Fitting a nanobody to an archaeal ribosomal protein domain

The site on this archaeal protein, which contains a ribosomal eL8/eL30/eS12/Gadd45 domain, poses a problem of mixed chemistry. A strand bearing aromatic and aliphatic side chains lies among helices rich in charged ones, so a binder has to cover nonpolar surface while finding partners for the polar groups it takes out of water.

The target sequence is: MSKLIAKIVRNAMASNSCRIGSREVLKDINSAKLIICSRSVSRDVVERLRSNGNSSAYIYTIDKNSMELGRLCGKPFRISIISVMDVSKEDLDALIAEAKTEGSKEGGAFINQ

The starting nanobody, 119 residues long, is: QVQLQESGGGLVQAGGSLRLSCAASGTTVSKNLMGWYRQAPGKQREWVAGITGSGSLFYADFVKGRFTISRDNAKNTVFLQMNSLKPEDTAVYYCNRDGNINLMSSDPWGKGTQVTVSS

Co-folded model of the target and the binder:
Amino acid sequence: MSKLIAKIVRNAMASNSCRIGSREVLKDINSAKLIICSRSVSRDVVERLRSNGNSSAYIYTIDKNSMELGRLCGKPFRISIISVMDVSKEDLDALIAEAKTEGSKEGGAFINQ
Amino acid sequence: QVQLQESGGGLVQAGGSLRLSCAASGTTVSKNLMGWYRQAPGKQREWVAGITGSGSLFYADFVKGRFTISRDNAKNTVFLQMNSLKPEDTAVYYCNRDGNINLMSSDPWGKGTQVTVSS
């Protein structure tokens, strides 16, 4: 898992600039800049997030299950989806660069199950 | 339904230039991470370049300095200017929008445009 993703999540939790769960994420989706999904999130859910009309949020799927994502957020419960409203353009661009240099095999293989 | 049509490929000598175009429908190029990919015979499709909704530009290491990605929002079109072409750049070139930052898109691929660089 990227150190940058962990930083983004921790900062969002500390500043209360996030939403947890698919219902809350969809409710405020137009304010989201980044949506983080656990490995277990179905393709149908990801496609609904992408199909939301005015959303410009990017979607990042981590190689973590929902228990692990919950722990990353400092919560004692499973979290499958979290949205982040406050992420710098610099951090978002760095995340994109990191993902592209790591190649599509790693990201595509385990996410396209 | 997203549809992408690539054009502008052709046969060119090494050192030459080509400009590829990707006309999109069913999606807005300025709202997405748009990318160029290429696939040579017998090889996996590989990412070449990307442009974010905010206009940030990204390039694979093998391309840096030779190719420039851009877009025309009014025409909903993405471009790839390819200079100093080498025989190893020979491939079918595709554009696509990325569904996730770290995944290849599940959207249908277009037919692509063939780029052939002769030595």
């Amino acid at each position: 898992m990227s150190k940058l993703i962990a930083k983004i999540v921790r900062n969002a939790m500390a500043s209360n600039s996030c939403r947890i769960g698919s219902r809350e994420v969809l409710k405020d989706i137009n304010s989201a800049k980044l949506i983080i999904c656990s490995r277990s999130v179905s393709r149908d859910v990801v496609e609904r997030l992408r199909s939301n009309g005015n959303s410009s949020a990017y979607i990042y799927t981590i190689d973590k299950n929902s228990m692990e994502l919950g722990r990353l957020c400092g919560k004692p419960f499973r979290i499958s989806i979290i949205s982040v409203m406050d992420v710098s353009k610099e951090d978002l661009d760095a995340l994109i660069a990191e993902a592209k240099t790591e190649g599509s095999k790693e990201g595509g293989a385990f996410i396209n199950q | 339904q997203v549809q992408l049509q690539e054009s502008g490929g052709g046969l060119v000598q090494a050192g030459g230039s080509l400009r590829l175009s990707c006309a999109a429908s069913g999606t807005t190029v300025s709202k997405n991470l748009m990318g160029w990919y290429r696939q040579a015979p017998g090889k996996q499709r590989e990412w070449v370049a990307g442009i974010t909704g905010s206009g940030s530009l990204f390039y694979a290491d093998f391309v840096k300095g030779r190719f420039t990605i851009s877009r025309d929002n009014a025409k909903n079109t993405v471009f790839l200017q390819m200079n100093s072409l080498k025989p190893e750049d020979t491939a079918v070139y595709y554009c696509n929008r990325d569904g996730n930052i770290n995944l290849m898109s599940s959207d249908p691929w277009g037919k692509g445009t063939q780029v052939t660089v002769s030595s």

All structures and binding changes here are computed, and none has been checked by experiment. Numbering runs sequentially along each chain, not by an antibody scheme. Target residues are always labelled as such, and all others belong to the binder. Each candidate is made from and compared with the baseline, the best design so far.

In the starting model, CDR3 lies along the target strand, where I101 pairs its backbone with target I59. CDR2 meets the helix carrying target D93 and I96, while D98 and D107 form salt bridges with target K100 and R50, respectively.

The first candidate combines S54->G, F58->Y, N102->F and S106->T, and in the prediction it seems to diminish affinity greatly. In the baseline, F58 rests on the target helix, N102 hydrogen-bonds to the backbone of target T61, and S106 bonds to target R43 and E47; S54 is peripheral. A phenylalanine side chain cannot replace an asparagine's hydrogen bond, but the candidate has no reliable pose, so the cause stays open.

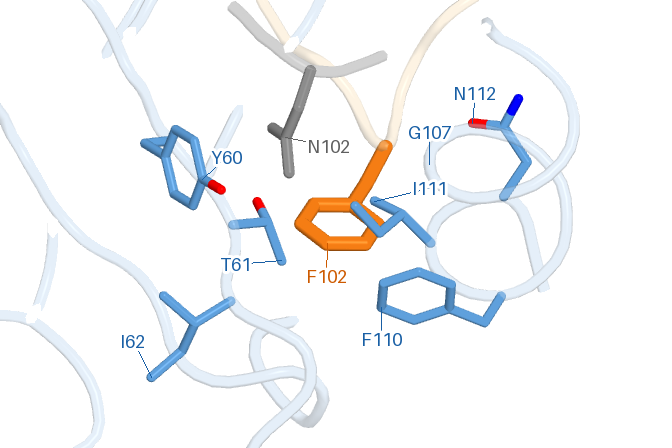
N102->F is overlaid on the earlier pose near target Y60, T61 and I111, with the old side chain gray, the new one orange and target residues blue. These views use one predicted model apiece and draw its polar contacts as dashes; some don't hold up in repeat predictions, and the text doesn't count them.

Together, K31->R, S54->V, S56->I and I101->M are predicted to render the binder far less potent at binding the target. Again the complex cannot be placed with confidence. K31 and S54 only graze the target, so I suspect the other positions more. Isoleucine lacks the hydroxyl that S56 offers target K89 and D93, and a flexible methionine may sit poorly where I101 nestles among target Y58, Y60, L95 and I96.

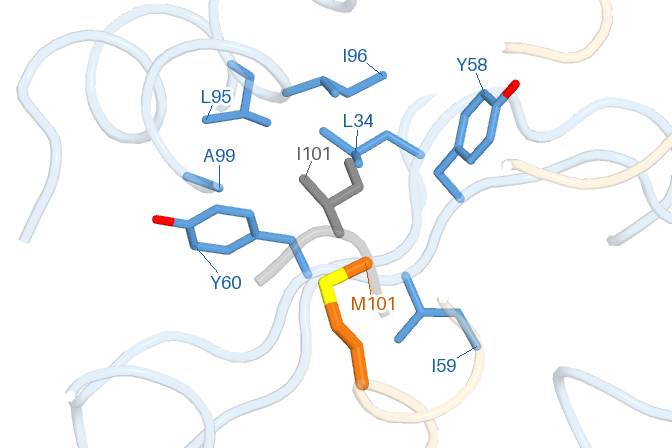
I101->M is overlaid on the earlier pose among target Y58, Y60, L95 and I96.

Honestly, the mutant with S54->N and F58->Y looks like a large step backward in the model. F58 normally lies against target D93, I96 and A97, and an added hydroxyl could be awkward to bury there. With no trustworthy pose and position 54 changing too, that is only an inference.

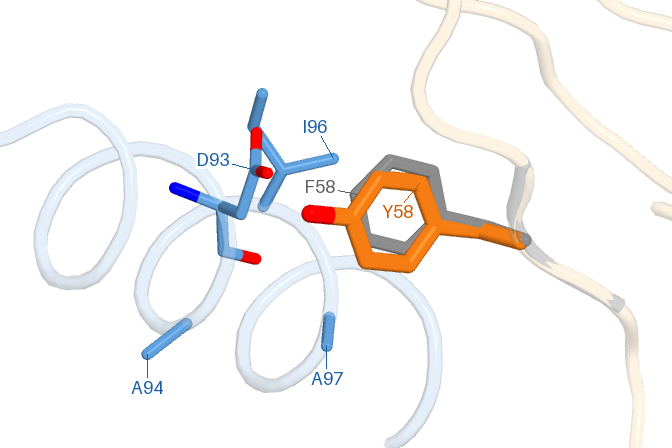
F58->Y is overlaid on the earlier pose beside target D93, I96 and A97.

The paired change of N102->K and D107->G seems to hurt predicted binding. The lysine keeps contact with target Y60, reaches target A99 and forms a salt bridge with target E102, but gives up the hydrogen bond to the backbone of target T61. Glycine abandons the salt bridge with target R50. The new ion pair and some extra packing elsewhere apparently fail to repay those losses.

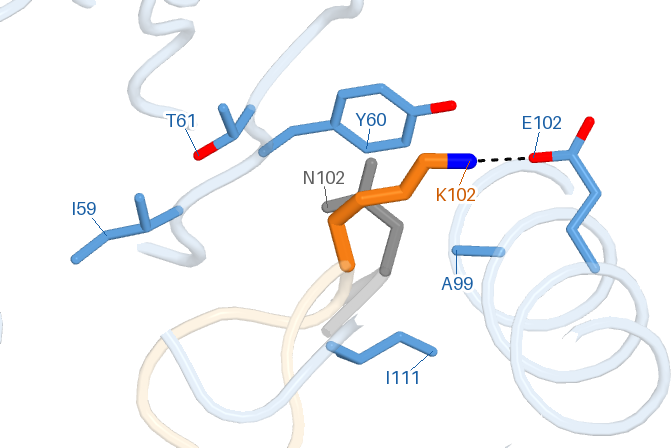
N102->K is shown with target Y60, T61, A99 and E102.

Per the model, L103->E with S106->D probably leaves recognition of the target intact. L103 had touched target I111, and S106 had hydrogen-bonded to target R43 and E47. In a shifted pose, both new carboxylates pair with target R43, but D106 also sits near the negative target E47. Attraction may be cancelled by repulsion and the cost of shedding water. The starting design remains the baseline.

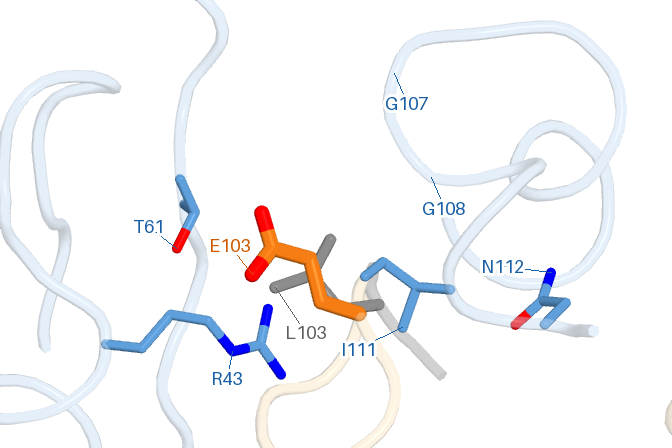
L103->E is shown with target R43, T61 and I111.

On this prediction, G99->Y would make binding stronger. Glycine hardly reaches target R50 and I59. Tyrosine lies against target R50 and hydrogen-bonds to its backbone, and as the pose adjusts, its own backbone pairs with target I59. An aromatic ring suits the long, flat-ended arginine side chain, so the gain plausibly comes from filling unused space while extending the strand pairing. Y99 joins the baseline.

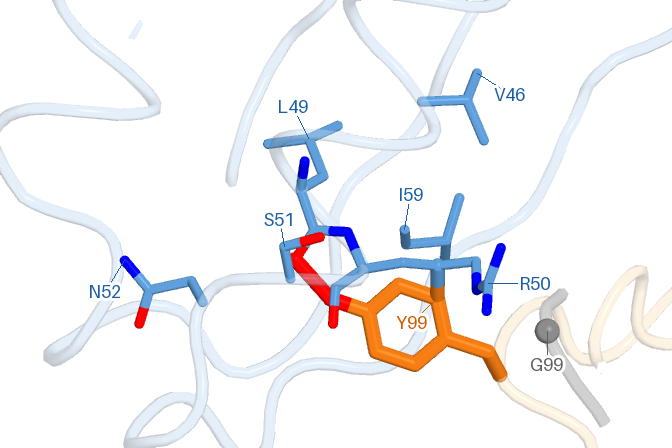
G99->Y is shown with target V46, R50 and I59.

Combining L33->G, F58->Y, Y99->Q and D107->S seems to diminish computed affinity sharply. Glutamine keeps the backbone pairing and finds the backbone of target S55, but loses the ring's packing on target R50. G33 all but lets go of target Y58, the tyrosine at 58 no longer touches target D93, and S107 drops the salt bridge. The pose moves, and although N100 gains a bond to target R50, S56 loses its hydrogen bonds. The damage is too widespread to assign to one substitution.

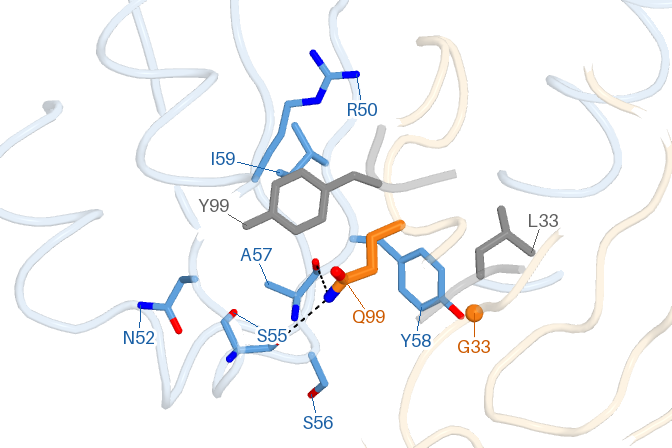
Y99->Q and L33->G are shown with target R50, S55, Y58 and I59.

T52->N renders the modelled binder neither more nor less potent at binding the target. Threonine makes only glancing contact, whereas asparagine hydrogen-bonds to target D93, and L33 regains contact with target I96. A surface hydrogen bond often just replaces one to water, which may be the case here. The baseline keeps T52.

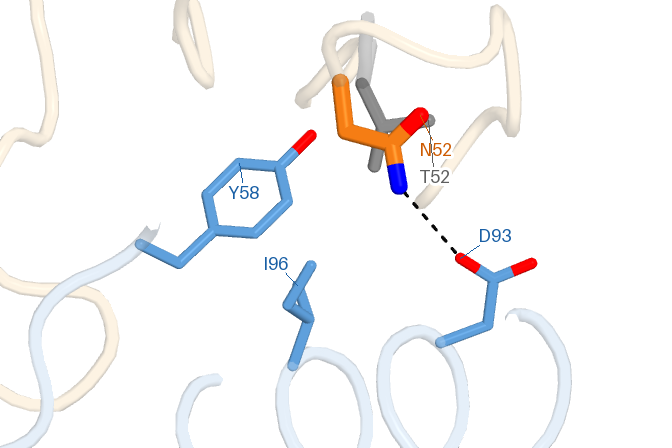
T52->N is shown with target Y58, D93 and I96.

The mutant carrying L103->Q and M104->P honestly looks like a wash in the prediction. Glutamine leans on target T61 just as leucine now does, and proline reaches target Q113 where methionine had no stable partner. That residue ends the target chain and may be too mobile to offer much. Neither substitution is kept at this point.

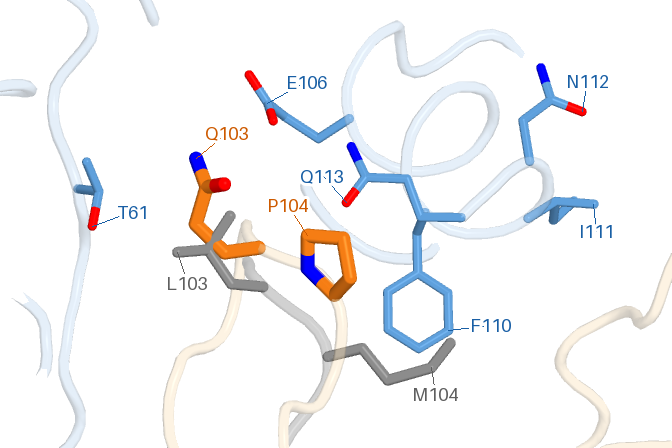
L103->Q and M104->P are shown with target T61, F110 and Q113.

The L33->F change seems to hurt badly in the model. Leucine touches target Y58, and phenylalanine keeps that contact while adding target I96 and K100. The contacts alone therefore do not explain the loss. The larger ring may crowd the interface or strain CDR1; either way, touching more residues does not guarantee a better fit.

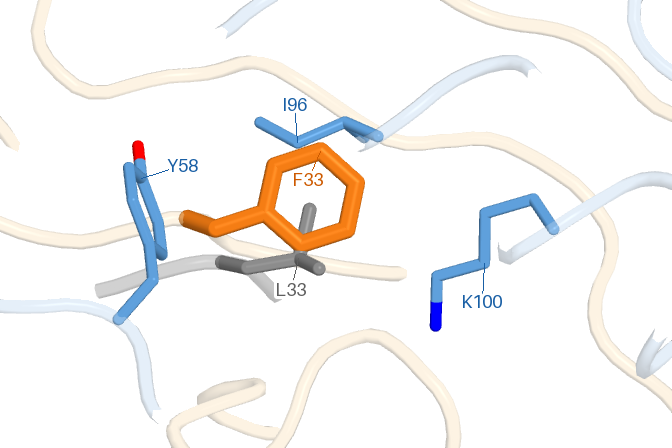
L33->F is shown with target Y58, I96 and K100.

Per the model, L103->Q alone probably leaves recognition of the target unchanged. Glutamine retains target T61 and adds target F110, while elsewhere the salt bridge between D107 and target R50 disappears. These differences may offset each other, or each may matter little. The baseline stays as it is.

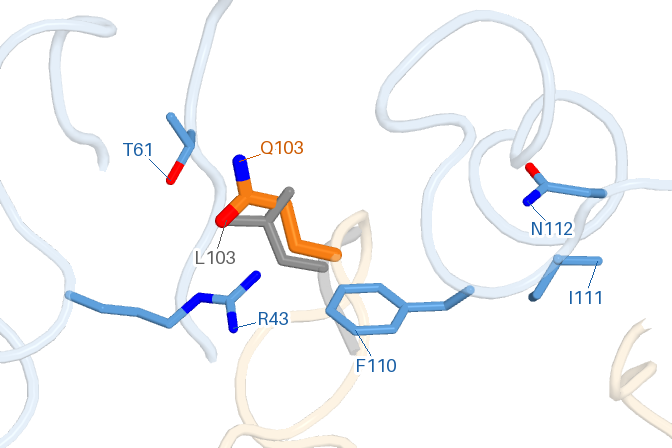
L103->Q is shown with target R43, T61 and F110.

On this prediction, S56->L would make binding much weaker. Serine hydrogen-bonds to target K89 and D93, whereas leucine merely presses against the aspartate. The pose shifts, and L33 comes away from target Y58. The likely trouble is a bulky hydrocarbon shielding charged groups from water without giving them a polar partner.

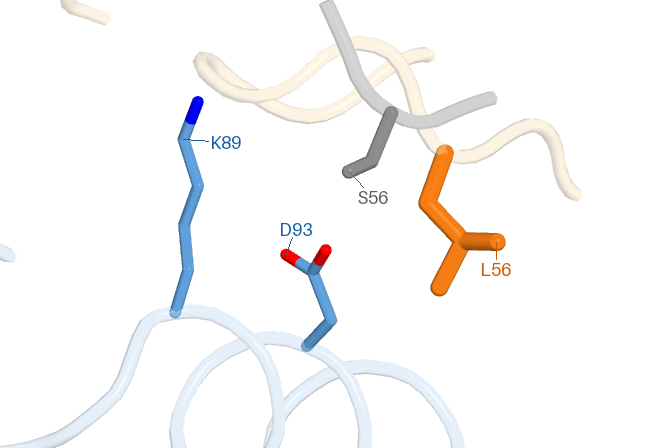
S56->L is shown with target K89 and D93.

The set of L33->P, I101->L, M104->P and S106->T seems to enhance predicted affinity. P33 touches target S56 as well as target Y58, and L101 preserves the isoleucine's nonpolar contacts and backbone pairing. P104 meets target F110 and T106 meets target R43 and V46, where their predecessors had little contact.

The pose also shifts so that CDR1 engages a target loop: T27 bonds to the backbone of target G53, T28 bonds to target N54, and K31 rests against that same asparagine. In exchange, N100 leaves target I59 and T61, and S54 leaves target K89. The benefit may lie in this overall reseating, and no single substitution can claim it. All four enter the baseline.

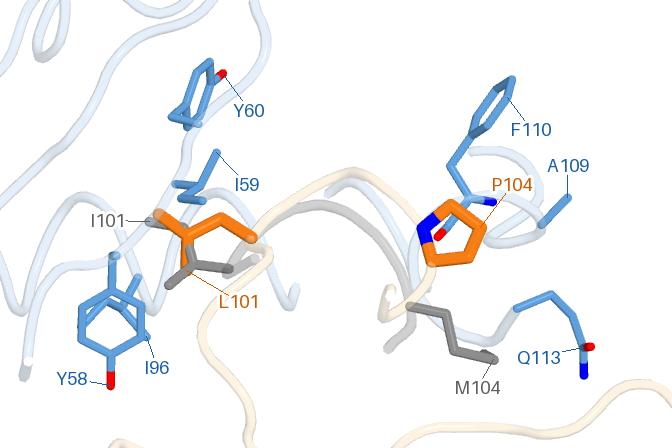
I101->L and M104->P are shown with target Y58, Y60, I96 and F110.

Taken together, P33->V, F58->Y, D98->T and P104->G are expected to render the binder much less potent at binding the target. No dependable pose emerges. Threonine removes the charge that D98 presents to target K100, and replacing both prolines probably loosens their loops. F58->Y again appears in a heavy loss, though again in company.

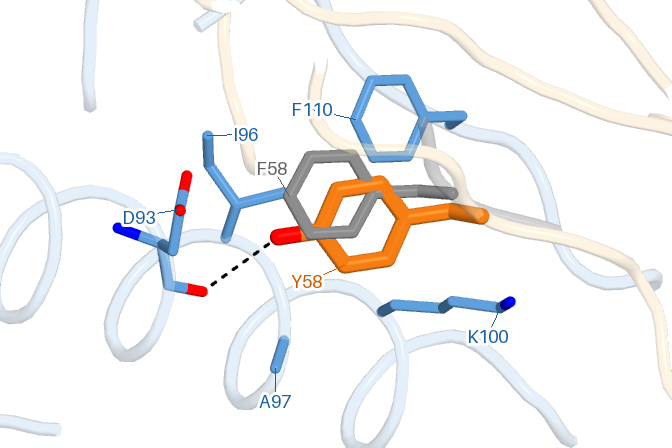
F58->Y is shown with target D93, I96, A97 and K100.

Honestly, the mutant with D98->W and P104->N looks like a long step backward in the calculation. It too lacks a credible pose. The baseline contacts at stake are the salt bridge to target K100 and the proline's packing against target F110. This candidate and the previous one both remove D98 and P104, suggesting that at least one matters without telling us which.

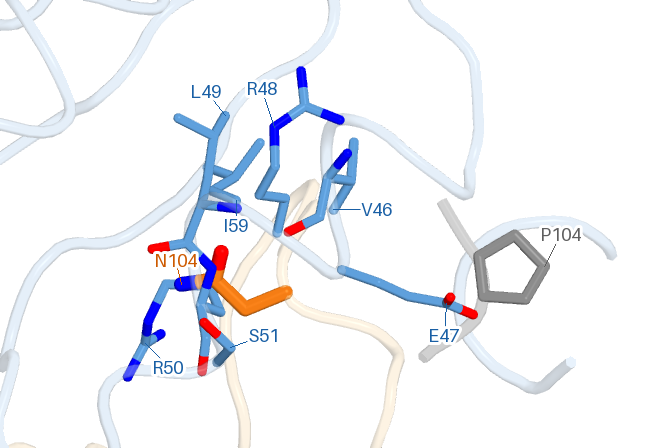
P104->N is overlaid on the earlier pose near target V46, E47 and R50.

On the present baseline, the L103->Q change seems to do nothing to predicted binding. Either side chain rests against target T61, a small, partly polar residue that apparently accepts an amide or a hydrocarbon as its neighbour. The substitution is not adopted here.

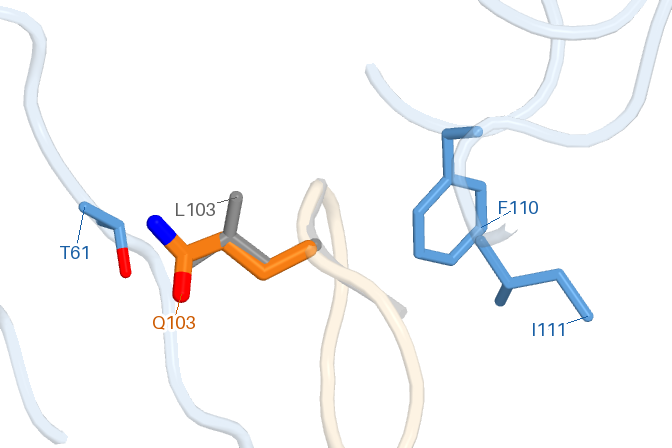
L103->Q is shown with target T61, F110 and I111.

Per the model, the combination of T28->D, K31->N, P104->W and T106->D probably impairs recognition of the target. D28 and N31 largely lose hold of target N54. In the altered pose, W104 trades target F110 for target I111 and bonds through its backbone to target R50, which N32 releases. D106 exchanges threonine's packing for a salt bridge with target R43. My reading is that the new CDR3 contacts do not make up for a looser CDR1.

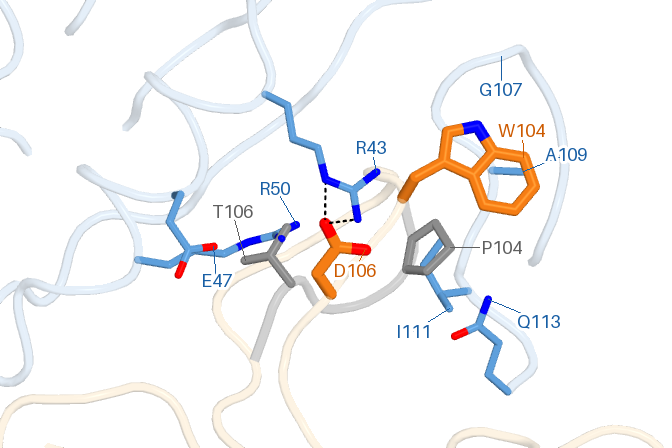
P104->W and T106->D are shown with target R43, E47, R50 and I111.

On this prediction, K31->N with T52->I would make binding far weaker. The shorter asparagine only brushes target N54, and T28 loses its hydrogen bond to that residue. Isoleucine touches target Y58 as threonine does in this baseline. The visible losses point toward position 31, but an unfavourable effect of extra nonpolar bulk at 52 cannot be excluded.

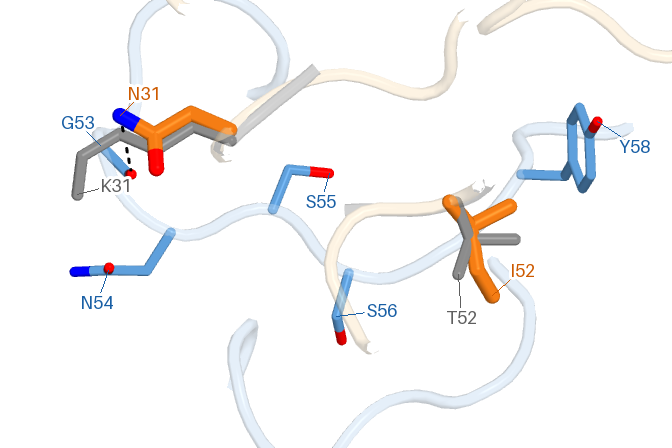
K31->N and T52->I are shown near target N54, S55 and Y58, with the old binder overlaid on the new pose.

T28->I with L103->Q seems to enhance affinity in the model. Isoleucine gives up the hydrogen bond to target N54 and only skims that loop, while glutamine stays against target T61. Since L103->Q alone makes no difference on this baseline, T28->I is the likelier source, by itself or with the glutamine, although the contacts do not show why. Both substitutions are kept.

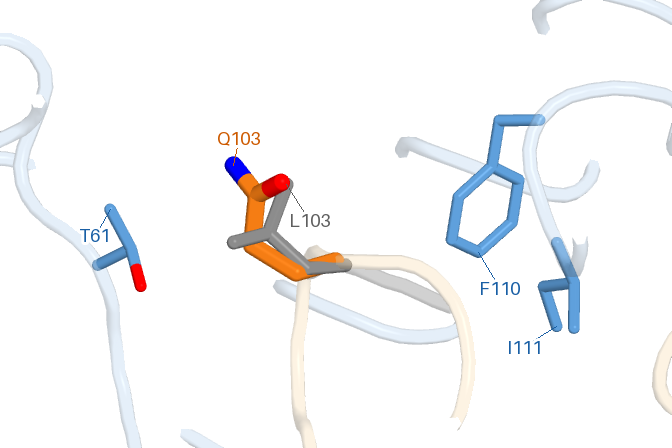
L103->Q is shown beside target T61, F110 and I111.

This candidate is the best overall, with a confidently modelled interface and much better predicted binding than the start. It carries T28->I, L33->P, G99->Y, I101->L, L103->Q, M104->P and S106->T.

Its sequence is: QVQLQESGGGLVQAGGSLRLSCAASGTIVSKNPMGWYRQAPGKQREWVAGITGSGSLFYADFVKGRFTISRDNAKNTVFLQMNSLKPEDTAVYYCNRDYNLNQPSTDPWGKGTQVTVSS

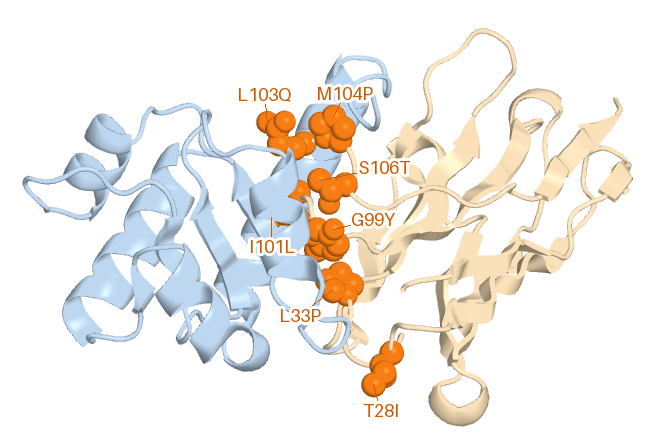
The whole final complex is shown with the target pale blue, the binder pale orange and the side chains that differ from the start as orange spheres.

What the predictions favor against this target is a CDR3 that pairs its backbone with target I59. Position 99 does best with tyrosine against target R50, and position 101 carries a branched aliphatic side chain among target Y58, Y60, L95 and I96. Around that core, they favor a small hydrogen-bonding residue at 56 for target K89 and D93. On the weaker evidence of grouped substitutions, they also favor phenylalanine at 58, an acid at 98 for target K100, asparagine at 102, prolines at 33 and 104, threonine at 106, and lysine at 31 beside target N54. Isoleucine appears to suit position 28 for reasons that remain unclear, and position 103 is tolerant.

The clearest things to avoid are a large aromatic at 33 and a bulky nonpolar residue at 56. Tyrosine at 58 is suspect, since every candidate containing it fares much worse, though it is never tried alone. Nor do the predictions reward new salt bridges or hydrogen bonds at the rim for their own sake: those added to target R43, D93 and E102 come with no net improvement.